# Minibinder design against a Cyclobacterium FMN-binding domain protein

The target is the pyridoxamine 5'-phosphate oxidase Alr4036 family FMN-binding domain-containing protein from Cyclobacterium.

Target sequence: MLFTASSSQKEVWSIIKNHLHLGASDPKHPFHFVNLCTLDGDQPDSRYVVLREVNAALQLFIYTDSRSEKIAQINKNPNVSLLFYHAEERCQVKINGKANIVSNTEIHKEHWKSIQKDAQKGYQSILAPKTTVSRPEEGWEQKSDFQSKNFSVISILPDQIECLQLDRRGHLRIAFDKVKNNWIPAWLVP

Starting binder sequence: GKSPRSKEIERLIELFRKIAKKLKMDEKDVEKVIRKALKSEVDSPKDFAFALIDILYELADEVKNKKYKKRILKVAYLLQKEYIKR

Here is the predicted structure of the unmutated complex.
């Protein structure tokens, strides 16, 4: 279990922040892949994304192809949800917040340079993601030029974090709501 | 009149130093983290541990080497696990 009924709210906060940081830095951590939910008008849309970075202010970063539907959806409505699950510890973490497409060229360049060259190849596809093809391999054509024009950085600023800890003796639910610059904890009914 | 640095805070600093040494964290960075945590003037050992961990996240933000950044974050994890979470 990540936390128990005897855990203080401050202890839970510290644990969740630590697992978010590990999720970004360790590809084997259960939080490395996260479900990102976006809005397509009134319709929810979702997919797994890779948690790439988390900073000390809990700003989260993901990378995506600029031509993807999630980019257009975020530009129209920045409200997003992230859903993590730690299967071994049986703990769900939900993050609500606002997504922003990073426009700062120096920040974009730093993220582009931070990924390995093999990962950069994924952004060189001639065809946009989800383009209909006759055969699977037709979507694999790539330019040999490692330019970052199809590379986008999504920054997510959380405003609520909710944790559900499963426990045979009684589930635990805690929320952290951002109020100005402070995170306010509350135990909730599971 | 209590000591300005309790015995429990001293034990926590020693625990941090041991973990950091095991994970090959730069000794200069270790001392920087300790000094910054002491400047926060927190009253309890648990709050001092939270301060150490939060300062480790700030230090990780400043580090460009991915392997070293991962080591700093692992130090924060082990410190939290061994002192805050059982």
């Amino acid at each position: 279990m990540l936390f128990t009924a005897s855990s203080s709210q401050k202890e839970v906060w510290s644990i969740i922040k630590n697992h978010l940081h590990l999720g970004a830095s360790d590809p084997k951590h259960p939080f490395h892949f996260v479900n990102l939910c976006t809005l397509d008008g009134d319709q929810p849309d979702s997919r797994y994304v890779v948690l790439r970075e988390v900073n000390a202010a809990l700003q989260l970063f993901i990378y995506t192809d600029s031509r993807s539907e999630k980019i257009a959806q975020i530009n129209k409505n920045p409200n997003v949800s992230l859903l993590f699950y730690h299967a071994e510890e049986r703990c769900q973490v939900k993050i609500n917040g606002k997504a922003n497409i990073v426009s700062n060229t120096e920040i974009h360049k730093e993220h582009w340079k931070s990924i390995q060259k093999d990962a950069q190849k994924g952004y060189q596809s001639i065809l946009a993601p989800k383009t209909t093809v006759s055969r699977p391999e037709e979507g694999w054509e790539q330019k040999s030029d490692f330019q970052s024009k199809n590379f986008s950085v999504i920054s997510i600023l959380p405003d609520q974090i909710e944790c559900l800890q499963l426990d045979r003796r009684g589930h635990l639910r805690i929320a952290f709501d951002k109020v100005k610059n402070n995170w306010i904890p509350a135990w909730l009914v599971p | 009149g209590k000591s300005p640095r309790s015995k429990e805070i001293e034990r926590l600093i020693e625990l941090f130093r041991k973990i950091a040494k095991k994970l090959k964290m730069d000794e200069k960075d270790v001392e920087k983290v300790i000094r910054k945590a002491l400047k926060s003037e927190v009253d309890s050992p648990k709050d001092f541990a939270f301060a150490l961990i939060d300062i480790l996240y700030e230090l990780a933000d400043e580090v460009k080497n991915k392997k070293y950044k991962k080591r700093i974050l692992k130090v924060a994890y082990l410190l939290q696990k061994e002192y805050i979470k059982r």

All structures and binding effects here are computed predictions, not experimental measurements.

## The face formed by binder helices 3 and 4

D54E+K66E+Q80L is predicted to bind far less well than the template (the best design so far, here the starting binder). In the template, D54 forms a salt bridge with target K17, K66 hydrogen-bonds to the backbone of target S114, and Q80 rests on target I15 and N18. The mutant cannot be placed reliably on the target, so the loss cannot be traced to one mutation.

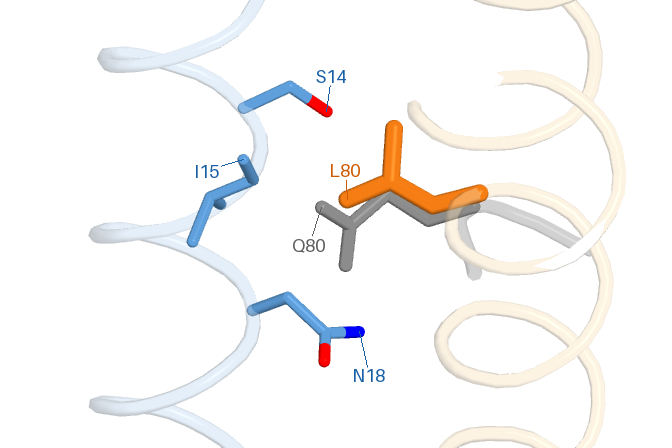
Q80L beside target S14, I15 and N18, with the old side chain gray, the new one orange and target residues blue. In every panel, a dashed line is a polar contact in that particular model; the text follows the consensus of the predictions, so the two can differ.

K69H+K70N+I84Y sharply lowers predicted binding. The two original lysines only graze target E53 and S25, while I84 lies against target E11. Removing two positive charges or fitting a bulky ring could each be costly, but no dependable binding mode emerges to tell which.

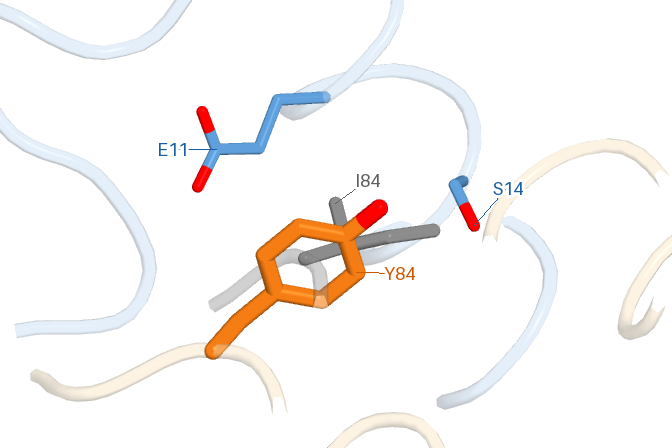
I84Y near target E11 and S14.

Next to the template, the Y57I+K74R design is predicted to bind much worse. Y57 hydrogen-bonds to the backbone of target N18 and covers target H21 and A56, whereas isoleucine only leans on N18 and H21. R74 gains a salt bridge to target D26, but the binder shifts. Its D47 leaves target K10 and ends up near the like-charged target E11, which probably offsets the gain.

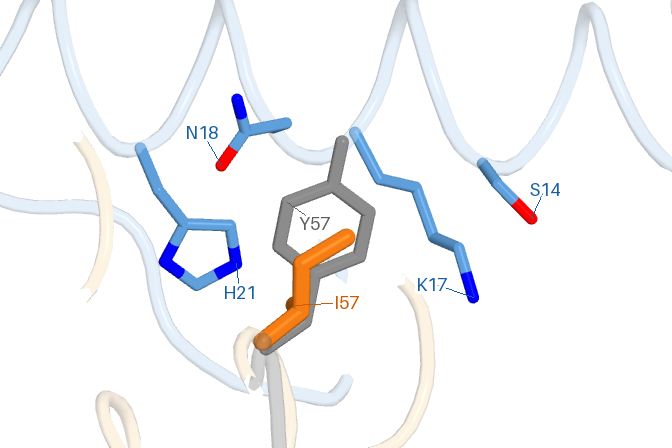
Y57I with target S14, K17, N18 and H21, the old binder overlaid on the new pose.

## The patch around target K10 and E11

On this prediction, K46R+K66N would make binding much weaker. R46 keeps the charge of K46 but not its salt bridge to target E11, and merely brushes target I15. The shorter N66 loses the hold on target S114. The binder moves, and its D47 and F50 both leave target K10, suggesting that one or both lysines help fix its position.

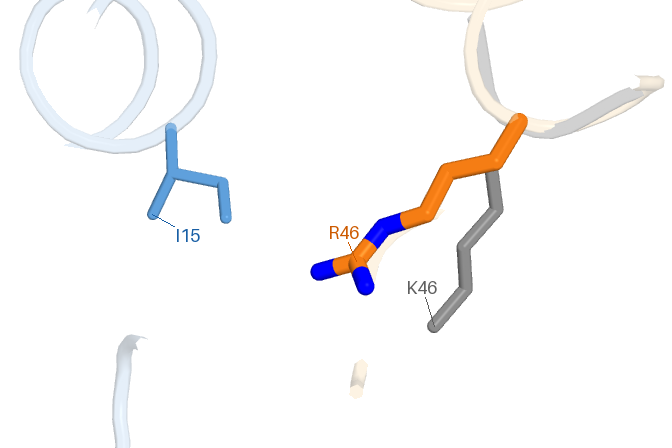
K46R near target I15, the old binder overlaid on the new pose.

The binder is altered by F50M+K85I, and its predicted grip loosens. Methionine touches the same target residues as phenylalanine (K10, E11 and S14), though a flexible chain may cover them less well than a flat ring. I85 trades a hydrogen bond to the backbone of target M1 for contact with target I15. Binder K66 also leaves target S114 for target E53.

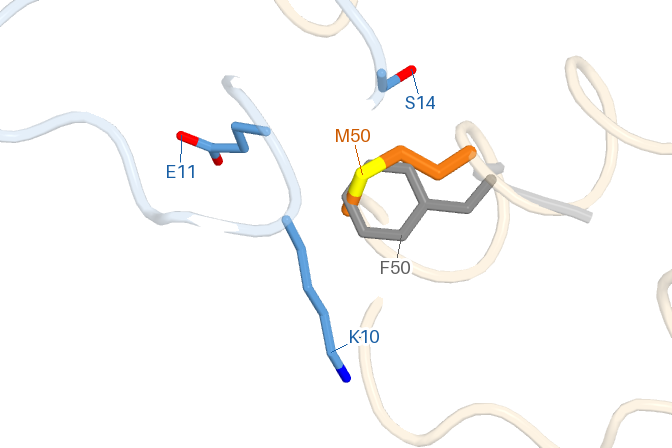
F50M against target K10, E11 and S14.

## The region of target N18, H21 and S25

For predicted binding, D54E+K70L+L73R is beneficial. L73 simply rests on target H21. Arginine keeps that contact and adds hydrogen bonds to target H21, S25 and the V54 backbone, plus a salt bridge to target E53. Its long chain and multiple donors suit this polar site.

L70 settles against target S25 and D26, where lysine made only slight contact, and E54 preserves the salt bridge to target K17. The R73 network is the likeliest source of the gain, although it is not tested alone. This design becomes the template.

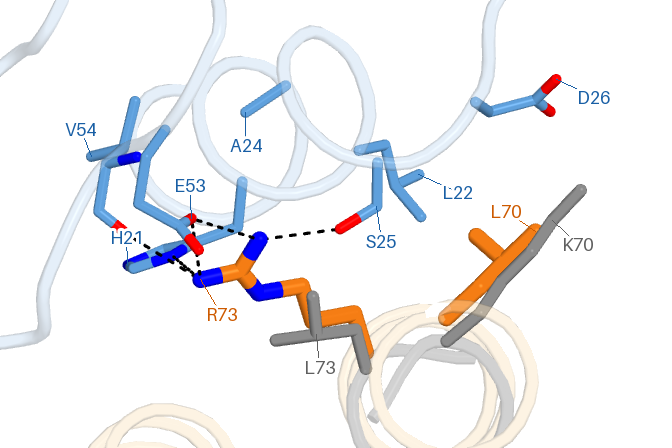
L73R and K70L among target H21, L22, A24, S25, D26, E53 and V54.

With Y57I+Q80L, predicted target engagement improves relative to the template. I57 gives up tyrosine's hydrogen bonds to target N18 but stays on target H21 and A56. L80 drops a hydrogen bond to target S14 while still lying against S14 and I15. Binder Y77 and I84 gain contacts with target H19 and I15 respectively, so compact nonpolar side chains may let helix 4 seat better.

Both mutations appeared earlier in much weaker designs, which suggests that their effects depend on the surrounding sequence. Both are carried forward.

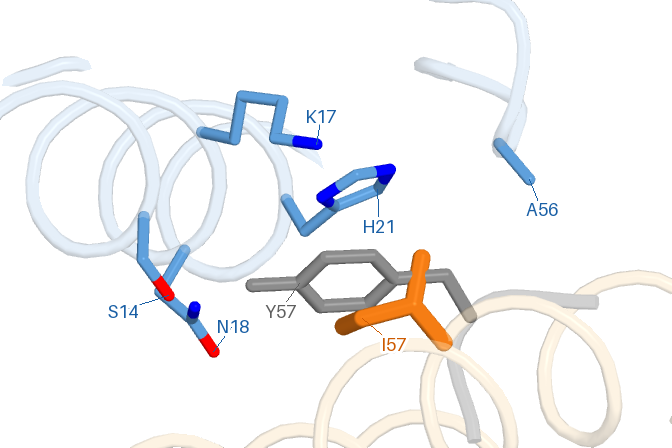
Y57I with target S14, K17, N18, H21 and A56.

## Binder helix 3 and its neighbors

Here F50W+K69H greatly lowers predicted binding, leaving the binder's placement uncertain. In the template, F50 covers target K10, E11 and S14, and K69 now forms a salt bridge with target E53. Tryptophan may be too large, and the shorter, mostly neutral histidine is a poor partner for glutamate. K69H is common to this design and an earlier poor one, but is never isolated.

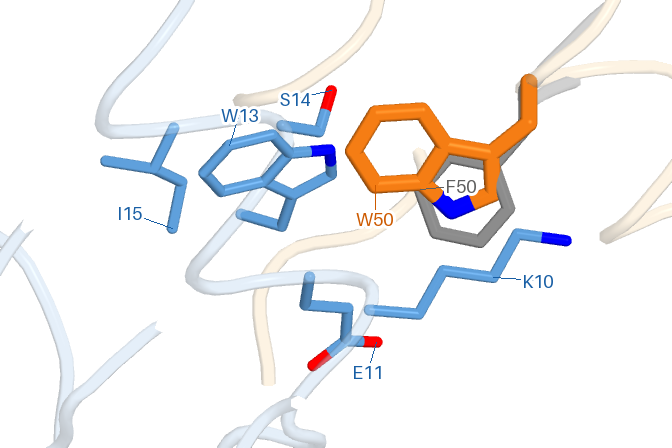
F50W near target K10, E11, W13, S14 and I15, the mutant overlaid on the template's pose.

Compared with the template, E54R+I57V+L70H is expected to bind far worse. Arginine puts a positive charge where E54 paired with target K17. Valine offers target H21 and A56 less surface, and histidine replaces the leucine lying on target S25 and D26. Charge repulsion is plausible, but the model gives no trustworthy complex to check.

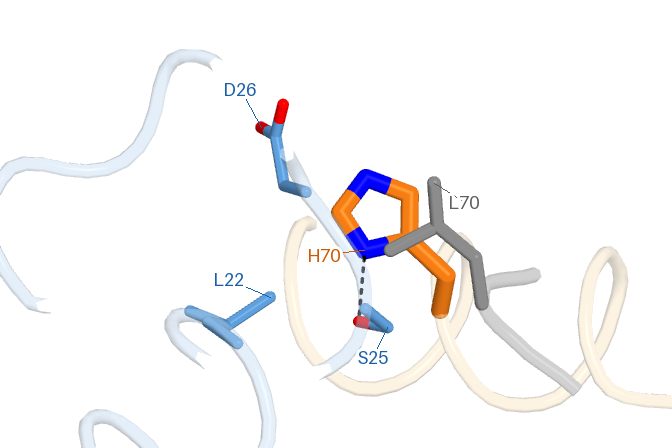
L70H beside target L22, S25 and D26.

D47Q+I57Y+L80N would make binding much weaker on this prediction. Neutral Q47 loses the salt bridge to target K10 and meets target E11 and S14 instead. Y57 keeps target H21 but not A56, and N80 leaves target S14 and I15 for N18 and L22. The binder is displaced, and the new hydrogen bonds from Q47 and N80 apparently fail to replace the lost charge pair and nonpolar contacts.

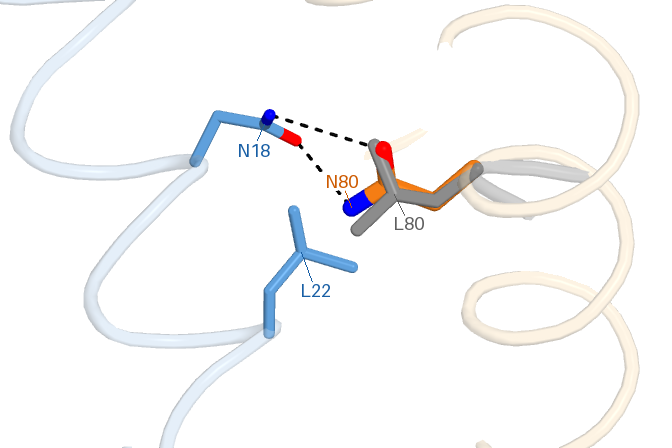
L80N with target N18 and L22, the old binder overlaid on the new pose.

When the binder carries V42A+F50Y, its modelled grip stays about as it was. Binder position 42 lies in a loop and has no stable target contact with either residue. Tyrosine keeps a ring over target K10 and S14 but loses E11, so the extra hydroxyl seems tolerated without helping. The template is unchanged.

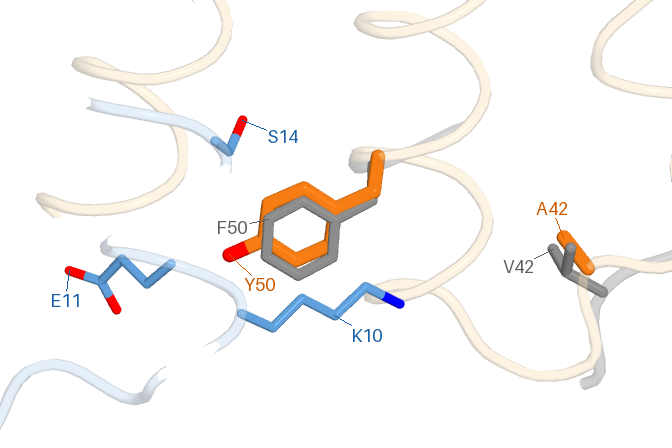
F50Y and V42A, with target K10, E11 and S14.

K24P+I53N benefits predicted binding. I53 only skims target S14 and N18, whereas asparagine forms a hydrogen bond with N18, a polar residue that lost such bonds when binder Y57 was replaced. This is the likelier explanation, since binder loop position 24 stays clear of the target, though proline might help by stiffening the loop. The pair joins the template.

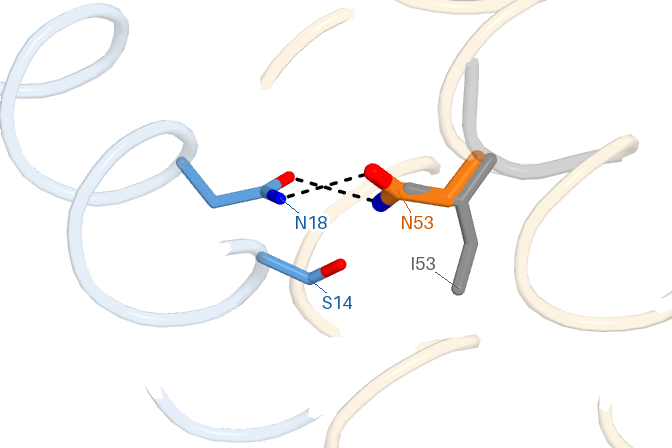
I53N next to target S14 and N18.

With F50Q+K74R, computed target engagement is reduced. Glutamine hydrogen-bonds to target K10 and S14, but retains close packing only with K10. R74 forms a salt bridge to target D26, which K74 hardly reached. The added polar contacts apparently do not make up for the ring's broad coverage.

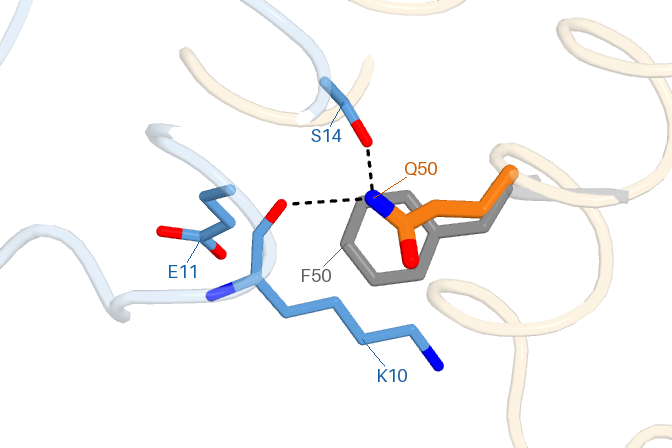
F50Q facing target K10, E11 and S14.

## Binder helix 4 and the target loops

Here N65D+K74R keeps predicted binding roughly steady and is not carried forward. Binder loop position 65 has no lasting target contact before or after. R74 again pairs with target D26, with no evident benefit. This points to F50Q as the probable cause of the previous design's loss.

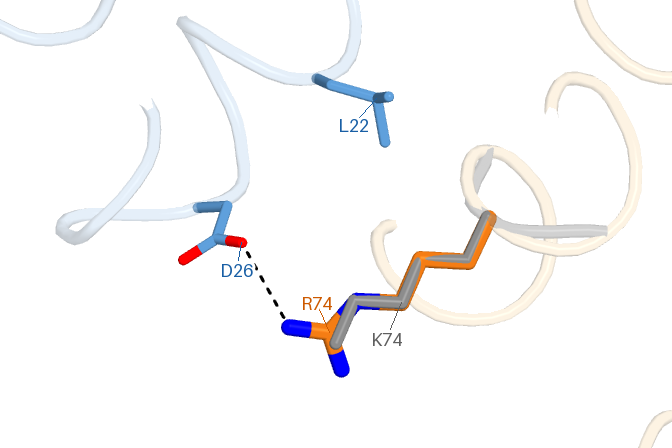
K74R near target L22 and D26.

Against the template, the N53L+K66L design is predicted to bind much worse. Leucine side chains cannot form hydrogen bonds, so N53's link to target N18 and K66's link to the target S114 backbone both disappear. The leucines make only glancing contacts in return. Binder R73 and Y77 also lose hydrogen bonds to target H21 and H19 respectively, so the disruption spreads along helix 4.

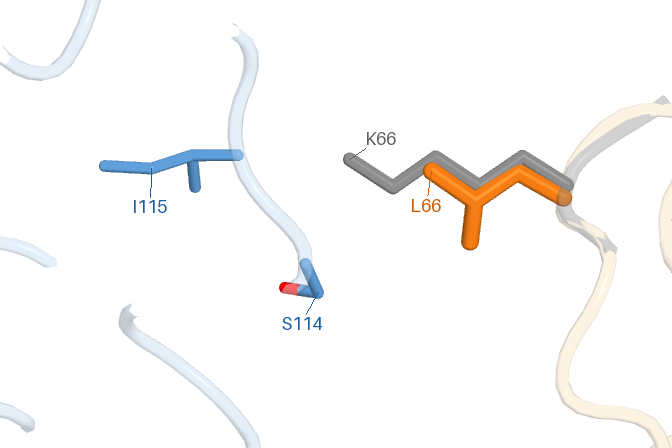
K66L beside target S114 and I115.

In the model, I57F+R73N+A76D would make binding far weaker, with no credible placement on the target. Asparagine is uncharged and probably too short to span target H21, S25, E53 and V54 as R73 does. Phenylalanine adds bulk at target H21 and A56, and aspartate puts a charge where A76 just reaches target N18. Any of these could contribute.

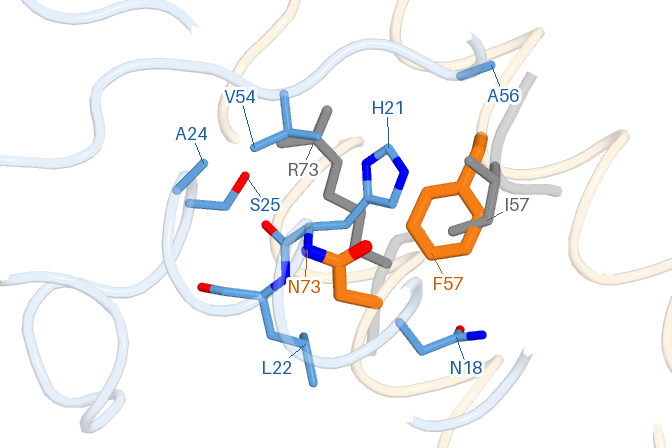
R73N and I57F with target N18, H21, L22, A24, S25, V54 and A56, the mutant overlaid on the template's pose.

## The charge opposite target K10

For predicted binding, E27K+D47E is essentially inconsequential. Binder position 27, on helix 2, makes no consistent target contact. E47 retains the salt bridge that D47 makes with target K10, suggesting that charge matters more here than length. The template stays as it is.

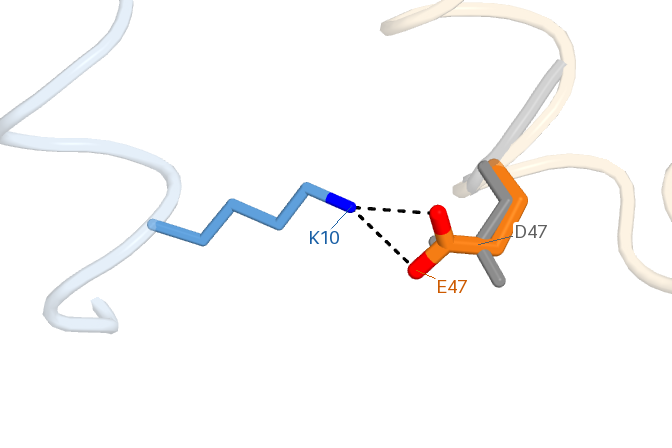
D47E opposite target K10.

## The final design

The best design overall carries K24P+I53N+D54E+Y57I+K70L+L73R+Q80L. It is predicted to bind far better than the starting binder, with a confidently modelled interface.

Final sequence: GKSPRSKEIERLIELFRKIAKKLPMDEKDVEKVIRKALKSEVDSPKDFAFALNEILIELADEVKNKKYKLRIRKVAYLLLKEYIKR

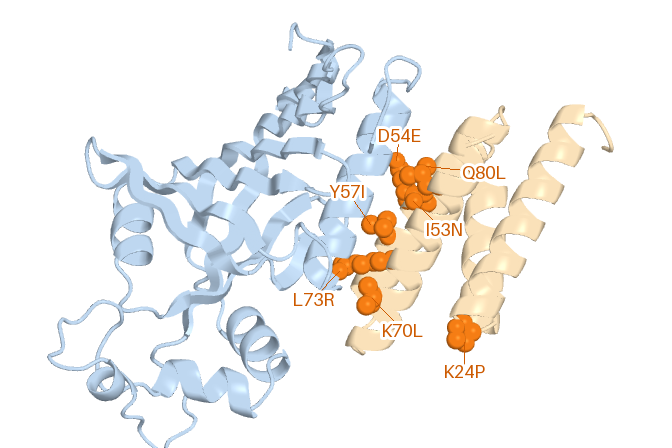
The final complex, with the target pale blue, the binder pale orange and side chains that differ from the start as orange spheres.

## What the target wants from a binder

On binder helix 3, the predictions favor K46 opposite target E11 and an acid at position 47 opposite target K10. Position 50 suits phenylalanine or tyrosine over target K10 and S14. Asparagine at 53 supplies a hydrogen bond to target N18, while I57 and D61 cover target H21, N55 and A56. Position 54 stays acidic in every improved design, although its bridge to target K17 is not among the final interface's main contacts.

On binder helix 4, they favor long basic side chains: K66 for the target S114 backbone, K69 for target E53, and especially R73 for target H21, S25, E53 and V54. Hydrophobic and aromatic residues complete the face, with L70 on target S25 and D26, Y77 on target N18, H19 and L22, and L80 and I84 around target I15.

The predictions argue against removing the positive charge at binder positions 66, 69 or 73, and against losing the acid at 47 or 54. They also disfavor methionine, glutamine or tryptophan at 50 and leucine at 53. These mutations were all tested in combination, so each individual effect is an inference. An extra salt bridge, such as binder R74 to target D26, does not by itself promise stronger predicted binding.